Q: The target is cytochrome c oxidase copper chaperone: MGNVSEKVEAASTSTTPNNETPKKLKPCCACPETKKVRDACIIENGEENCKHLIEAHKECMRKAGFNI
The starting antibody Fv, numbered sequentially along each chain, is: VH: QVQLVQSGAEVKKPGSSVKVSCKASGYTFSKYESSWVRQAPGQGLEYLGIIEIFDGMTNYNEKFKGRVTITADKSTSTAYMELSSLRSEDTAVYYCAREPDVDTPDTEDDFVWGQGTMVTVSS VL: DVVMTQSPLSLPVTLGQPASISCRSSQSLVDTDGNDFLYWFQQRPGQSPRRLIYKASNRFSGVPDRFSGSGSGTDFTLKISRVEAEDVGVYYCMQVLLLPFTFGQGTKLEIK

In silico complex, binder last:
């Protein structure tokens, strides 16, 4: 519910004929849903028990333009 | 207290590479992001790139694409920035900085700078 | 890239007088929570940048009360209510919302 994607950022509303360049948020903020779930799992269960959530976050970050 | 200590000054020839280290202490290194900034003599500040340390995810300023590599060693709490194919205009002071964590309350630990590393590129 | 524009670039000030530095961004720096991801840094001669203001208006610990930040969205201001000799240096605004992070050109504050 309360997520960064709630914002239809004014910066994503382009006035040029070439439409939006995707916003590139810094790493803490680019994939907040997968980061939150990953971090919670690591705290609760330890990193070794969270590999699928770690990989899910990495995949989101790759789509956001980060080098992994 | 949060502290970032960088490696010493370097003198390099054009075409070579430099690797600057940034040793962190006083916080959980892998929880944070590390960014790199430079300042040519008499000039302003210029952003190079960032690493999310836990997974090693990086993003680089396109101006430096292909020449900048940022890494981190969790076991020594040390981040590194390597700049290749050096030119005379790469002469600058290079800074590491710890980025604010969105989940951390506003604190004095937010956006901490290293002391800087002078890199001089000359024939 | 977000363009950060500072004015003035040179700011001579008489000791004890106020100073004001403008920073304008080419895009809004407000996130969905209403925070402006605009930071101010001070660089004294020969030193590393020193943090002054985070999120447009909040002073870092140890920053004197004479420093204040204001503004939102695209227009931001750093004010020094009474300039002291130790305030000499270059002031930078920095946006930390969108990669690549970008800086203003710097404003050199001098005592005239």
């Amino acid at each position: 519910m309360g997520n960064v994607s709630e914002k239809v950022e004014a910066a994503s509303t382009s006035t040029t004929p070439n439409n939006e360049t995707p916003k590139k948020l810094k790493p803490c903020c680019a994939c907040p849903e997968t980061k939150k779930v990953r971090d919670a799992c690591i705290i609760e269960n330890g990193e070794e028990n969270c590999k699928h959530l770690i990989e899910a976050h990495k995949e989101c970050m790759r789509k956001a333009g980060f080098n992994i | 207290q949060v502290q970032l200590v960088q490696s010493g000054a370097e003198v390099k020839k054009p075409g070579s590479s430099v690797k600057v280290s940034c040793k962190a202490s006083g916080y959980t290194f892998s929880k944070y992001e590390s960014s790199w900034v430079r300042q040519a003599p008499g000039q302003g500040l210029e952003y190079l790139g960032i690493i999310e340390i836990f997974d090693g995810m990086t993003n680089y300023n396109e101006k430096f694409k292909g020449r900048v590599t940022i890494t981190a060693d969790k076991s020594t709490s040390t981040a590194y920035m390597e700049l290749s194919s050096l030119r005379s205009e790469d002469t600058a002071v290079y800074y590491c900085a710890r980025e604010p964590d969105v989940d951390t309350p506003d604190t004095e630990d937010d956006f901490v700078w290293g002391q800087g590393t002078m890199v001089t590129v000359s024939s | 890239d977000v363009v950060m524009t500072q004015s003035p670039l040179s700011l001579p000030v008489t000791l004890g007088q106020p100073a004001s530095i403008s920073c304008r961004s080419s895009q809004s720096l407000v996130d969905t929570d209403g925070n402006d991801f605009l930071y101010w840094f001070q660089q004294r001669p020969g030193q590393s940048p020193r943090r002054l203001i985070y999120k447009a208006s909040n002073r870092f610990s140890g920053v004197p009360d004479r420093f204040s930040g204001s503004g939102s969205g695209t227009d931001f201001t750093l004010k020094i209510s009474r300039v002291e000799a130790e305030d000499v240096g270059v002031y930078y605004c920095m946006q930390v919302l969108l990669l690549p992070f970008t800086f203003g050109q710097g404003t050199k504050l001098e005592i005239k």

A: Every structure and binding outcome here is a computational prediction, not a measurement.

Q: Does the first step, H:E52Y/L:V30I, favour binding or disfavour it?

A: It is predicted to disfavour it, so the start remains the working design. Heavy-chain H:Glu52 rests against the target's Pro27 (target residues carry no prefix), while light-chain L:Val30 makes no lasting contact. The variant cannot be placed reliably on the target, so contacts cannot show which substitution is responsible.

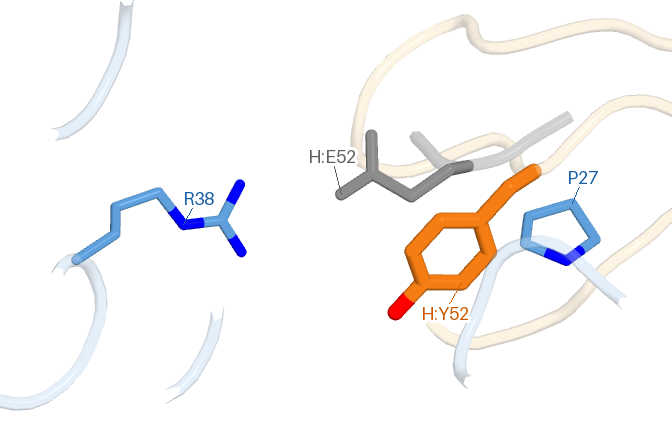
H:E52Y near target Pro27 and Arg38, with the old side chain gray, the new one orange and target residues blue. Each close-up shows one of several predicted models, with close polar atoms joined by dashes; the discussion ignores those that don't recur across predictions.

Q: Does the H:M57A variant hold on to the target more tightly?

A: The prediction says yes, and it becomes the working design. H:Met57 lies against Met61 and Ile68; alanine keeps Ile68 and trades Met61 for Phe66. Nearby, H:Asp55 reaches Ile68 and H:Thr58 adds a hydrogen bond to Asn67. A small side chain probably lets this CDR-H2 stretch settle against the target's tail.

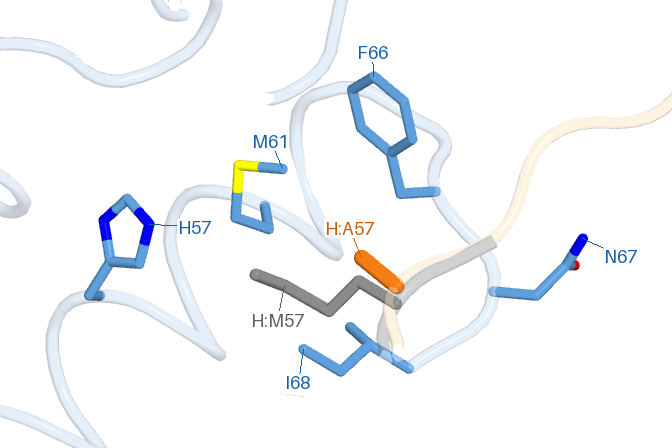
H:M57A with target Met61, Phe66, Asn67 and Ile68.

Q: How does binding shift, if at all, with H:A57Y?

A: Predicted binding shifts downward, so alanine stays. Tyrosine keeps Phe66 and Ile68 and adds Pro27, but the binder moves and H:Thr58 loses its hydrogen bonds to Asn67. H:Lys31 and H:Asp101 gain polar contacts with Lys35, though H:Asp101 also nears the like-charged Asp39. The bulky ring may pry the loop off Asn67.

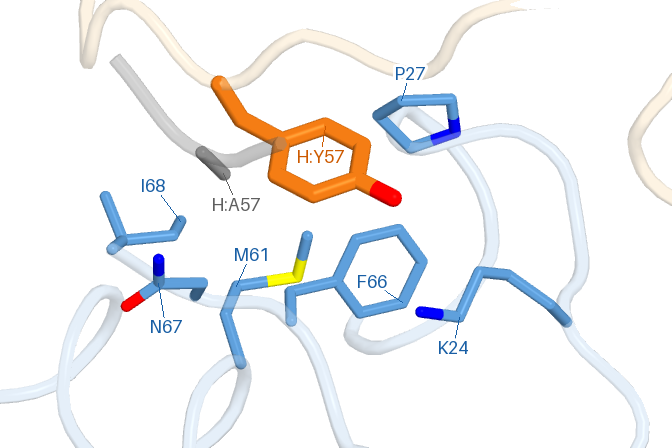
H:A57Y with target Pro27, Phe66, Asn67 and Ile68.

Q: Should I worry about binding with H:P100N/L:F101P?

A: Yes, it is predicted to worsen, and the pair is dropped. H:Asn100 keeps proline's backbone hydrogen bond to Lys26, but L:Pro101 loses the contact phenylalanine makes there. H:Asp101 replaces H:Val102 against Cys28, and H:Asp103 loses its salt bridge with Lys35. Either the missing ring or a rearranged CDR-H3 could be the cause.

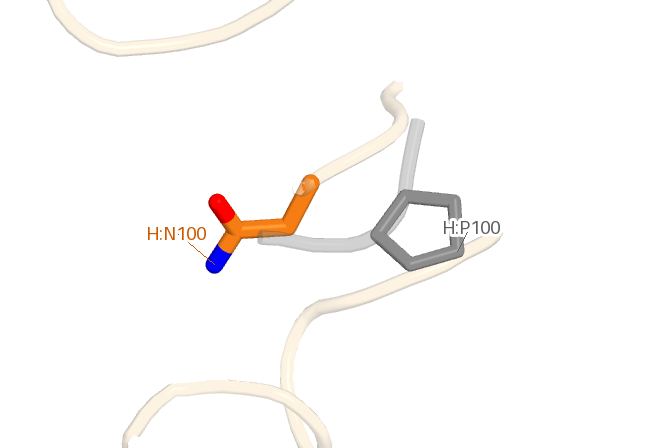
H:P100N, with the old binder laid onto the new pose.

Q: Does H:E33Y/H:F54N favour binding or disfavour it?

A: It disfavours it in the model, so neither is kept. H:Tyr33 still bonds to the Cys28 backbone but lacks glutamate's Lys26 salt bridge and Pro27 contact. H:Asn54 gives up phenylalanine's packing against Arg38, Ile42 and Glu47. The binder repositions, gaining a hydrogen bond to Gly65 while H:Ile50 and H:Asp55 lose packing. Either substitution could contribute.

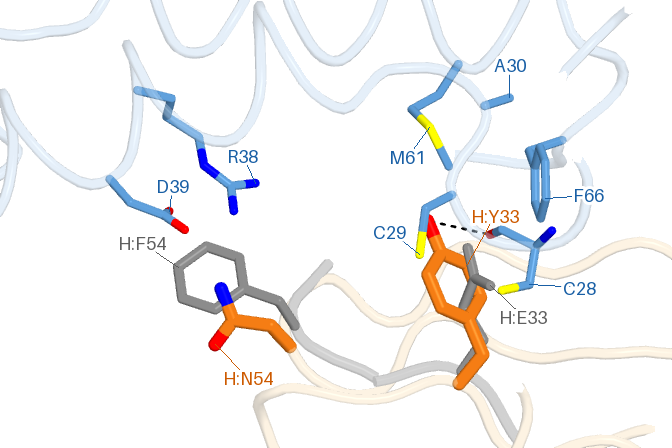
H:E33Y/H:F54N near target Cys28 and Arg38, with the old binder laid onto the new pose.

Q: Does H:D55A grip the target more tightly?

A: Seemingly not; its predicted grip stays similar, and the working design is unchanged. H:Asp55 forms a salt bridge with Arg38 and leans on Lys58 and Ile68, whereas alanine only grazes them. The bridge may be worth little, perhaps because pairing charges means stripping water from them.

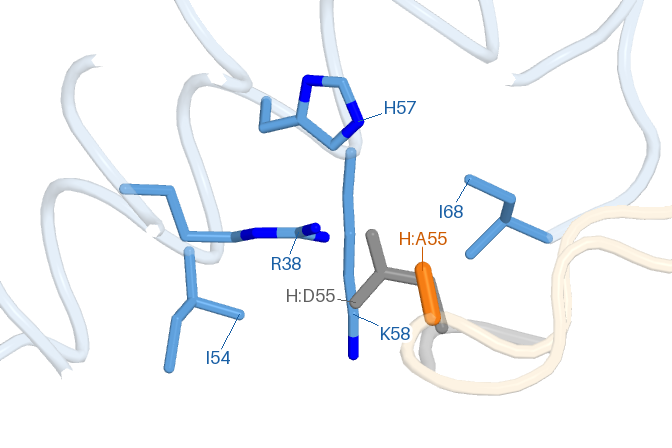
H:D55A with target Arg38, Lys58 and Ile68.

Q: Can you tell me how binding shifts, if at all, with L:L98E/L:L99Y?

A: It is predicted to shift sharply downward, so both leucines stay. In CDR-L3, L:Leu98 touches Lys23, while L:Leu99 pairs backbones with Lys24 and nestles among Lys24, Leu25, Lys26 and Phe66. The variant has no trustworthy bound arrangement. Tyrosine may be too large for that niche, but its effect cannot be separated from glutamate's.

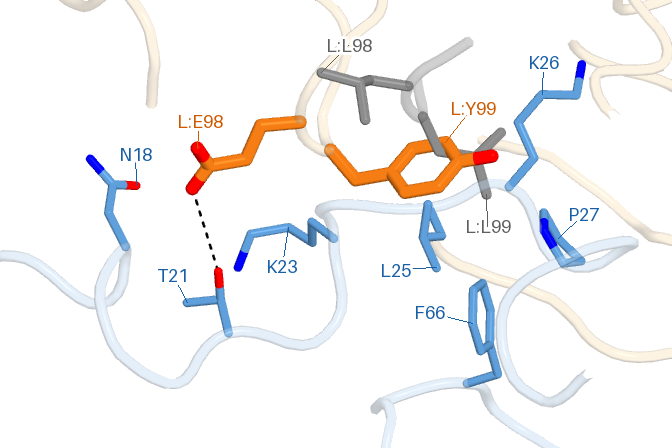
L:L98E/L:L99Y with target Lys23, Leu25, Lys26 and Phe66.

Q: Should I worry about H:T107E/L:V96N?

A: No, it is predicted to enhance binding greatly, and both join the working design. L:Val96 only brushes Lys26, whereas asparagine hydrogen-bonds to it through backbone and side chain. Heavy-chain position 107 has no stable contact before or after. Giving lysine a polar partner is the likelier explanation, though neither substitution is tested alone.

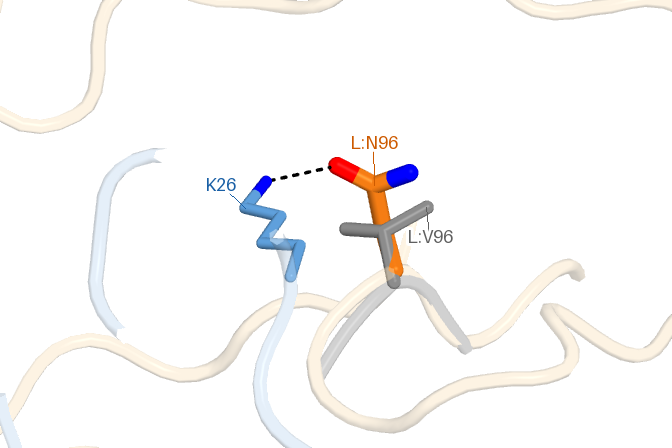
L:V96N with target Lys26.

Q: Does H:F54K/H:N59R favour binding or disfavour it?

A: Neither, by the prediction, so it is not adopted. H:Lys54 exchanges the ring's packing for a salt bridge with Asp39, but sits near the positive Arg38. H:Arg59 keeps asparagine's Phe66 contact, adds Gly65 and bonds to the Ala64 backbone. H:Glu52 gains a bridge to Lys35, while H:Asp55 leaves Lys58 and Ile68. Gains and losses plausibly cancel.

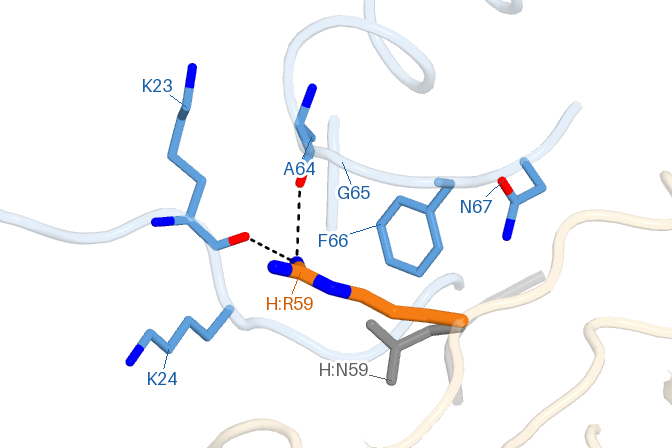
H:N59R with target Ala64, Gly65 and Phe66.

Q: Does H:D103P/L:L99Q hold on more tightly?

A: Seemingly not; its modelled grip loosens, and it is set aside. H:Asp103 only skims Lys35 here, and proline meets Cys29 instead. L:Gln99 keeps Lys24 and bonds to the Leu25 backbone, but loses leucine's packing against Leu25, Lys26 and Phe66. Lys26 gains a salt bridge with H:Glu99 and loses its bond to the L:Asn96 backbone, while H:Val102 leaves Cys28. Lost hydrophobic contact may outweigh the polar gains, though proline could share the blame.

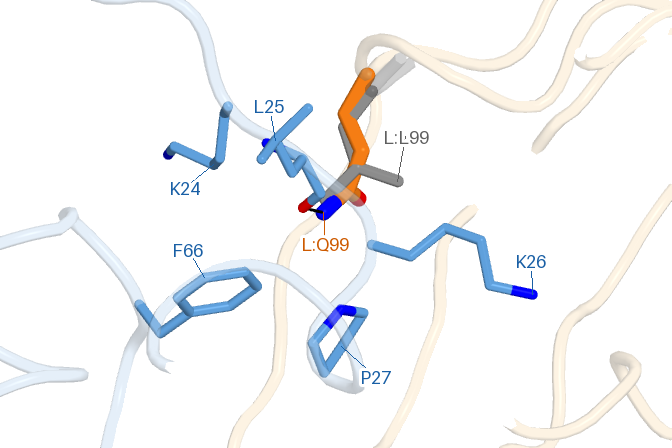
L:L99Q with target Lys24, Leu25, Lys26 and Phe66.

Q: How does binding shift, if at all, with H:E33D?

A: It doesn't appreciably shift in the prediction, so glutamate stays. The shorter aspartate still touches Pro27 but loses the packing and hydrogen bond with Cys28, while H:Ala57 picks up Phe66. Reaching Cys28 from here appears dispensable.

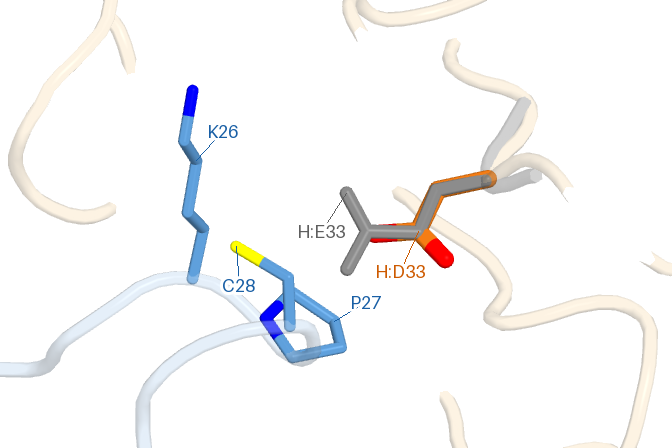
H:E33D with target Lys26, Pro27 and Cys28.

Q: Should I worry about H:D55L/L:D33K?

A: No, binding is expected to improve, and this becomes the working design. H:Leu55 keeps the Lys58 contact, giving up Ile68 and the Arg38 salt bridge. Light-chain position 33 has no persistent contact either way, and L:Leu98 gains Leu25. Leucine may suit the hydrocarbon stem of Lys58, but the contacts don't clearly explain the gain or assign it to either substitution.

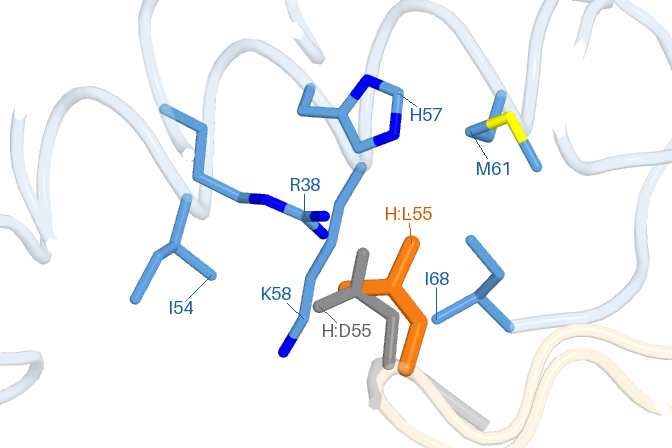
H:D55L with target Arg38, Lys58 and Ile68.

Q: Does L:L99E/L:F101M favour binding or disfavour it?

A: It is computed to disfavour it, and is discarded. L:Glu99 holds Lys24 but sheds Leu25, Lys26 and Phe66, and L:Met101 loses the ring's Lys26 contact. L:Leu97 also lets go of Leu25 and the Lys26 backbone. New polar links from H:Asn59 to Lys24 and H:Glu99 to Lys26 apparently cannot replace that close fit.

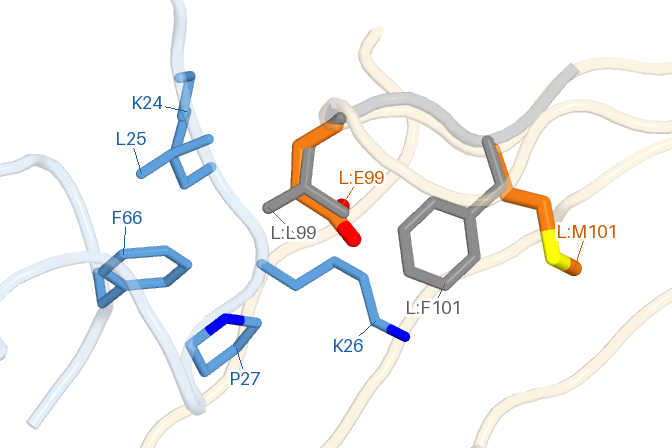
L:L99E/L:F101M with target Lys24, Leu25, Lys26 and Phe66.

Q: Does L:L98Y hold the target more tightly?

A: Seemingly not; the computed grip is similar, so leucine stays. Tyrosine keeps the Leu25 contact and adds Lys23, which suggests there is room for a ring but little to gain from it.

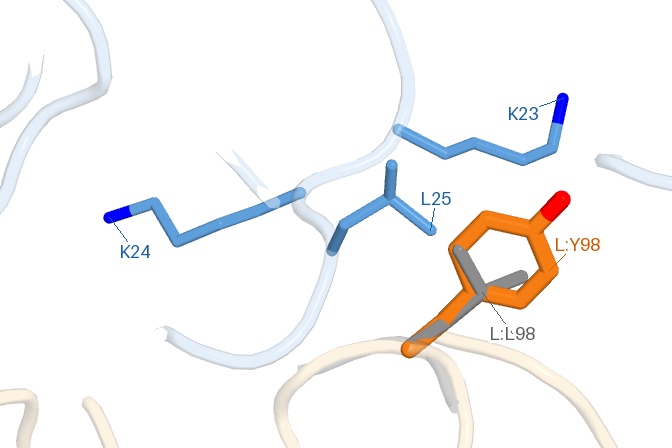
L:L98Y near target Lys23, Lys24 and Leu25, with the old binder laid onto the new pose.

Q: How does binding shift, if at all, with L:F37L/L:L97K?

A: Predicted binding stays about level, and the pair is not kept. L:Phe37 presses against Lys26, which leucine scarcely reaches. L:Lys97 retains only glancing contacts in place of leucine's Leu25 packing and backbone bond with Lys26. The contacts don't explain why these losses cost so little.

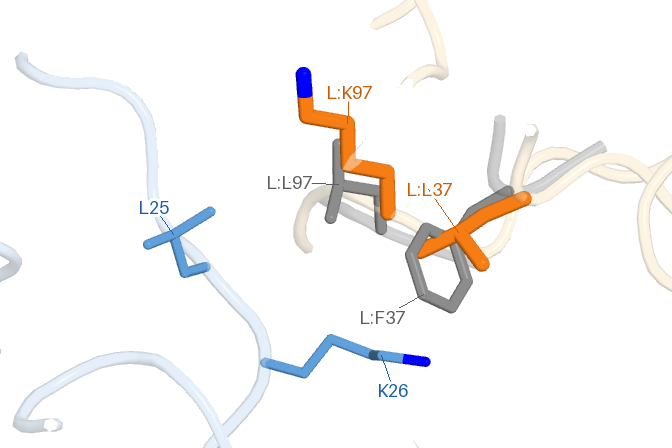
L:F37L/L:L97K with target Leu25 and Lys26.

Q: Which design comes out best overall?

A: The one carrying H:D55L/H:M57A/H:T107E/L:D33K/L:V96N. It is predicted to bind far better than the start, with a confidently modelled interface. Its sequence is: VH: QVQLVQSGAEVKKPGSSVKVSCKASGYTFSKYESSWVRQAPGQGLEYLGIIEIFLGATNYNEKFKGRVTITADKSTSTAYMELSSLRSEDTAVYYCAREPDVDTPDEEDDFVWGQGTMVTVSS VL: DVVMTQSPLSLPVTLGQPASISCRSSQSLVDTKGNDFLYWFQQRPGQSPRRLIYKASNRFSGVPDRFSGSGSGTDFTLKISRVEAEDVGVYYCMQNLLLPFTFGQGTKLEIK

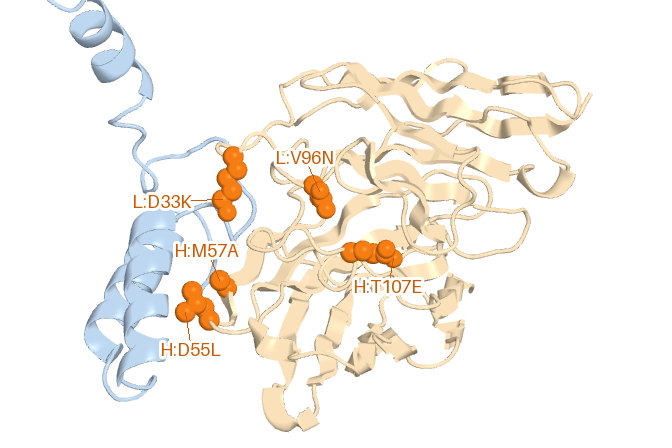
The final complex, with the target pale blue, the binder pale orange and side chains that differ from the start as orange spheres.

Q: What does this target want from a binder?

A: The predictions favour a close fit around the target's Lys24 to Cys29 loop and its Phe66 to Ile68 tail. On the light chain, that means hydrophobic L:Leu99 between loop and tail, with polar L:Asn96 and aromatic L:Phe101 at Lys26, although the evidence for each comes from paired substitutions. On the heavy chain, they favour small H:Ala57, leaving H:Thr58 bonded to Asn67, and keeping acidic residues at positions 33 and 52 beside Pro27.

Heavy-chain position 55 needs no charge and accepts leucine. H:Phe54 covers Arg38 and Ile42, but seems replaceable when other contacts compensate, and light-chain positions 37, 97 and 98 tolerate some change. The predictions argue against tyrosine at heavy-chain position 57 and, less certainly, at 33 and 52, and against trading the packing of L:Leu99 for a polar, charged or bulkier side chain.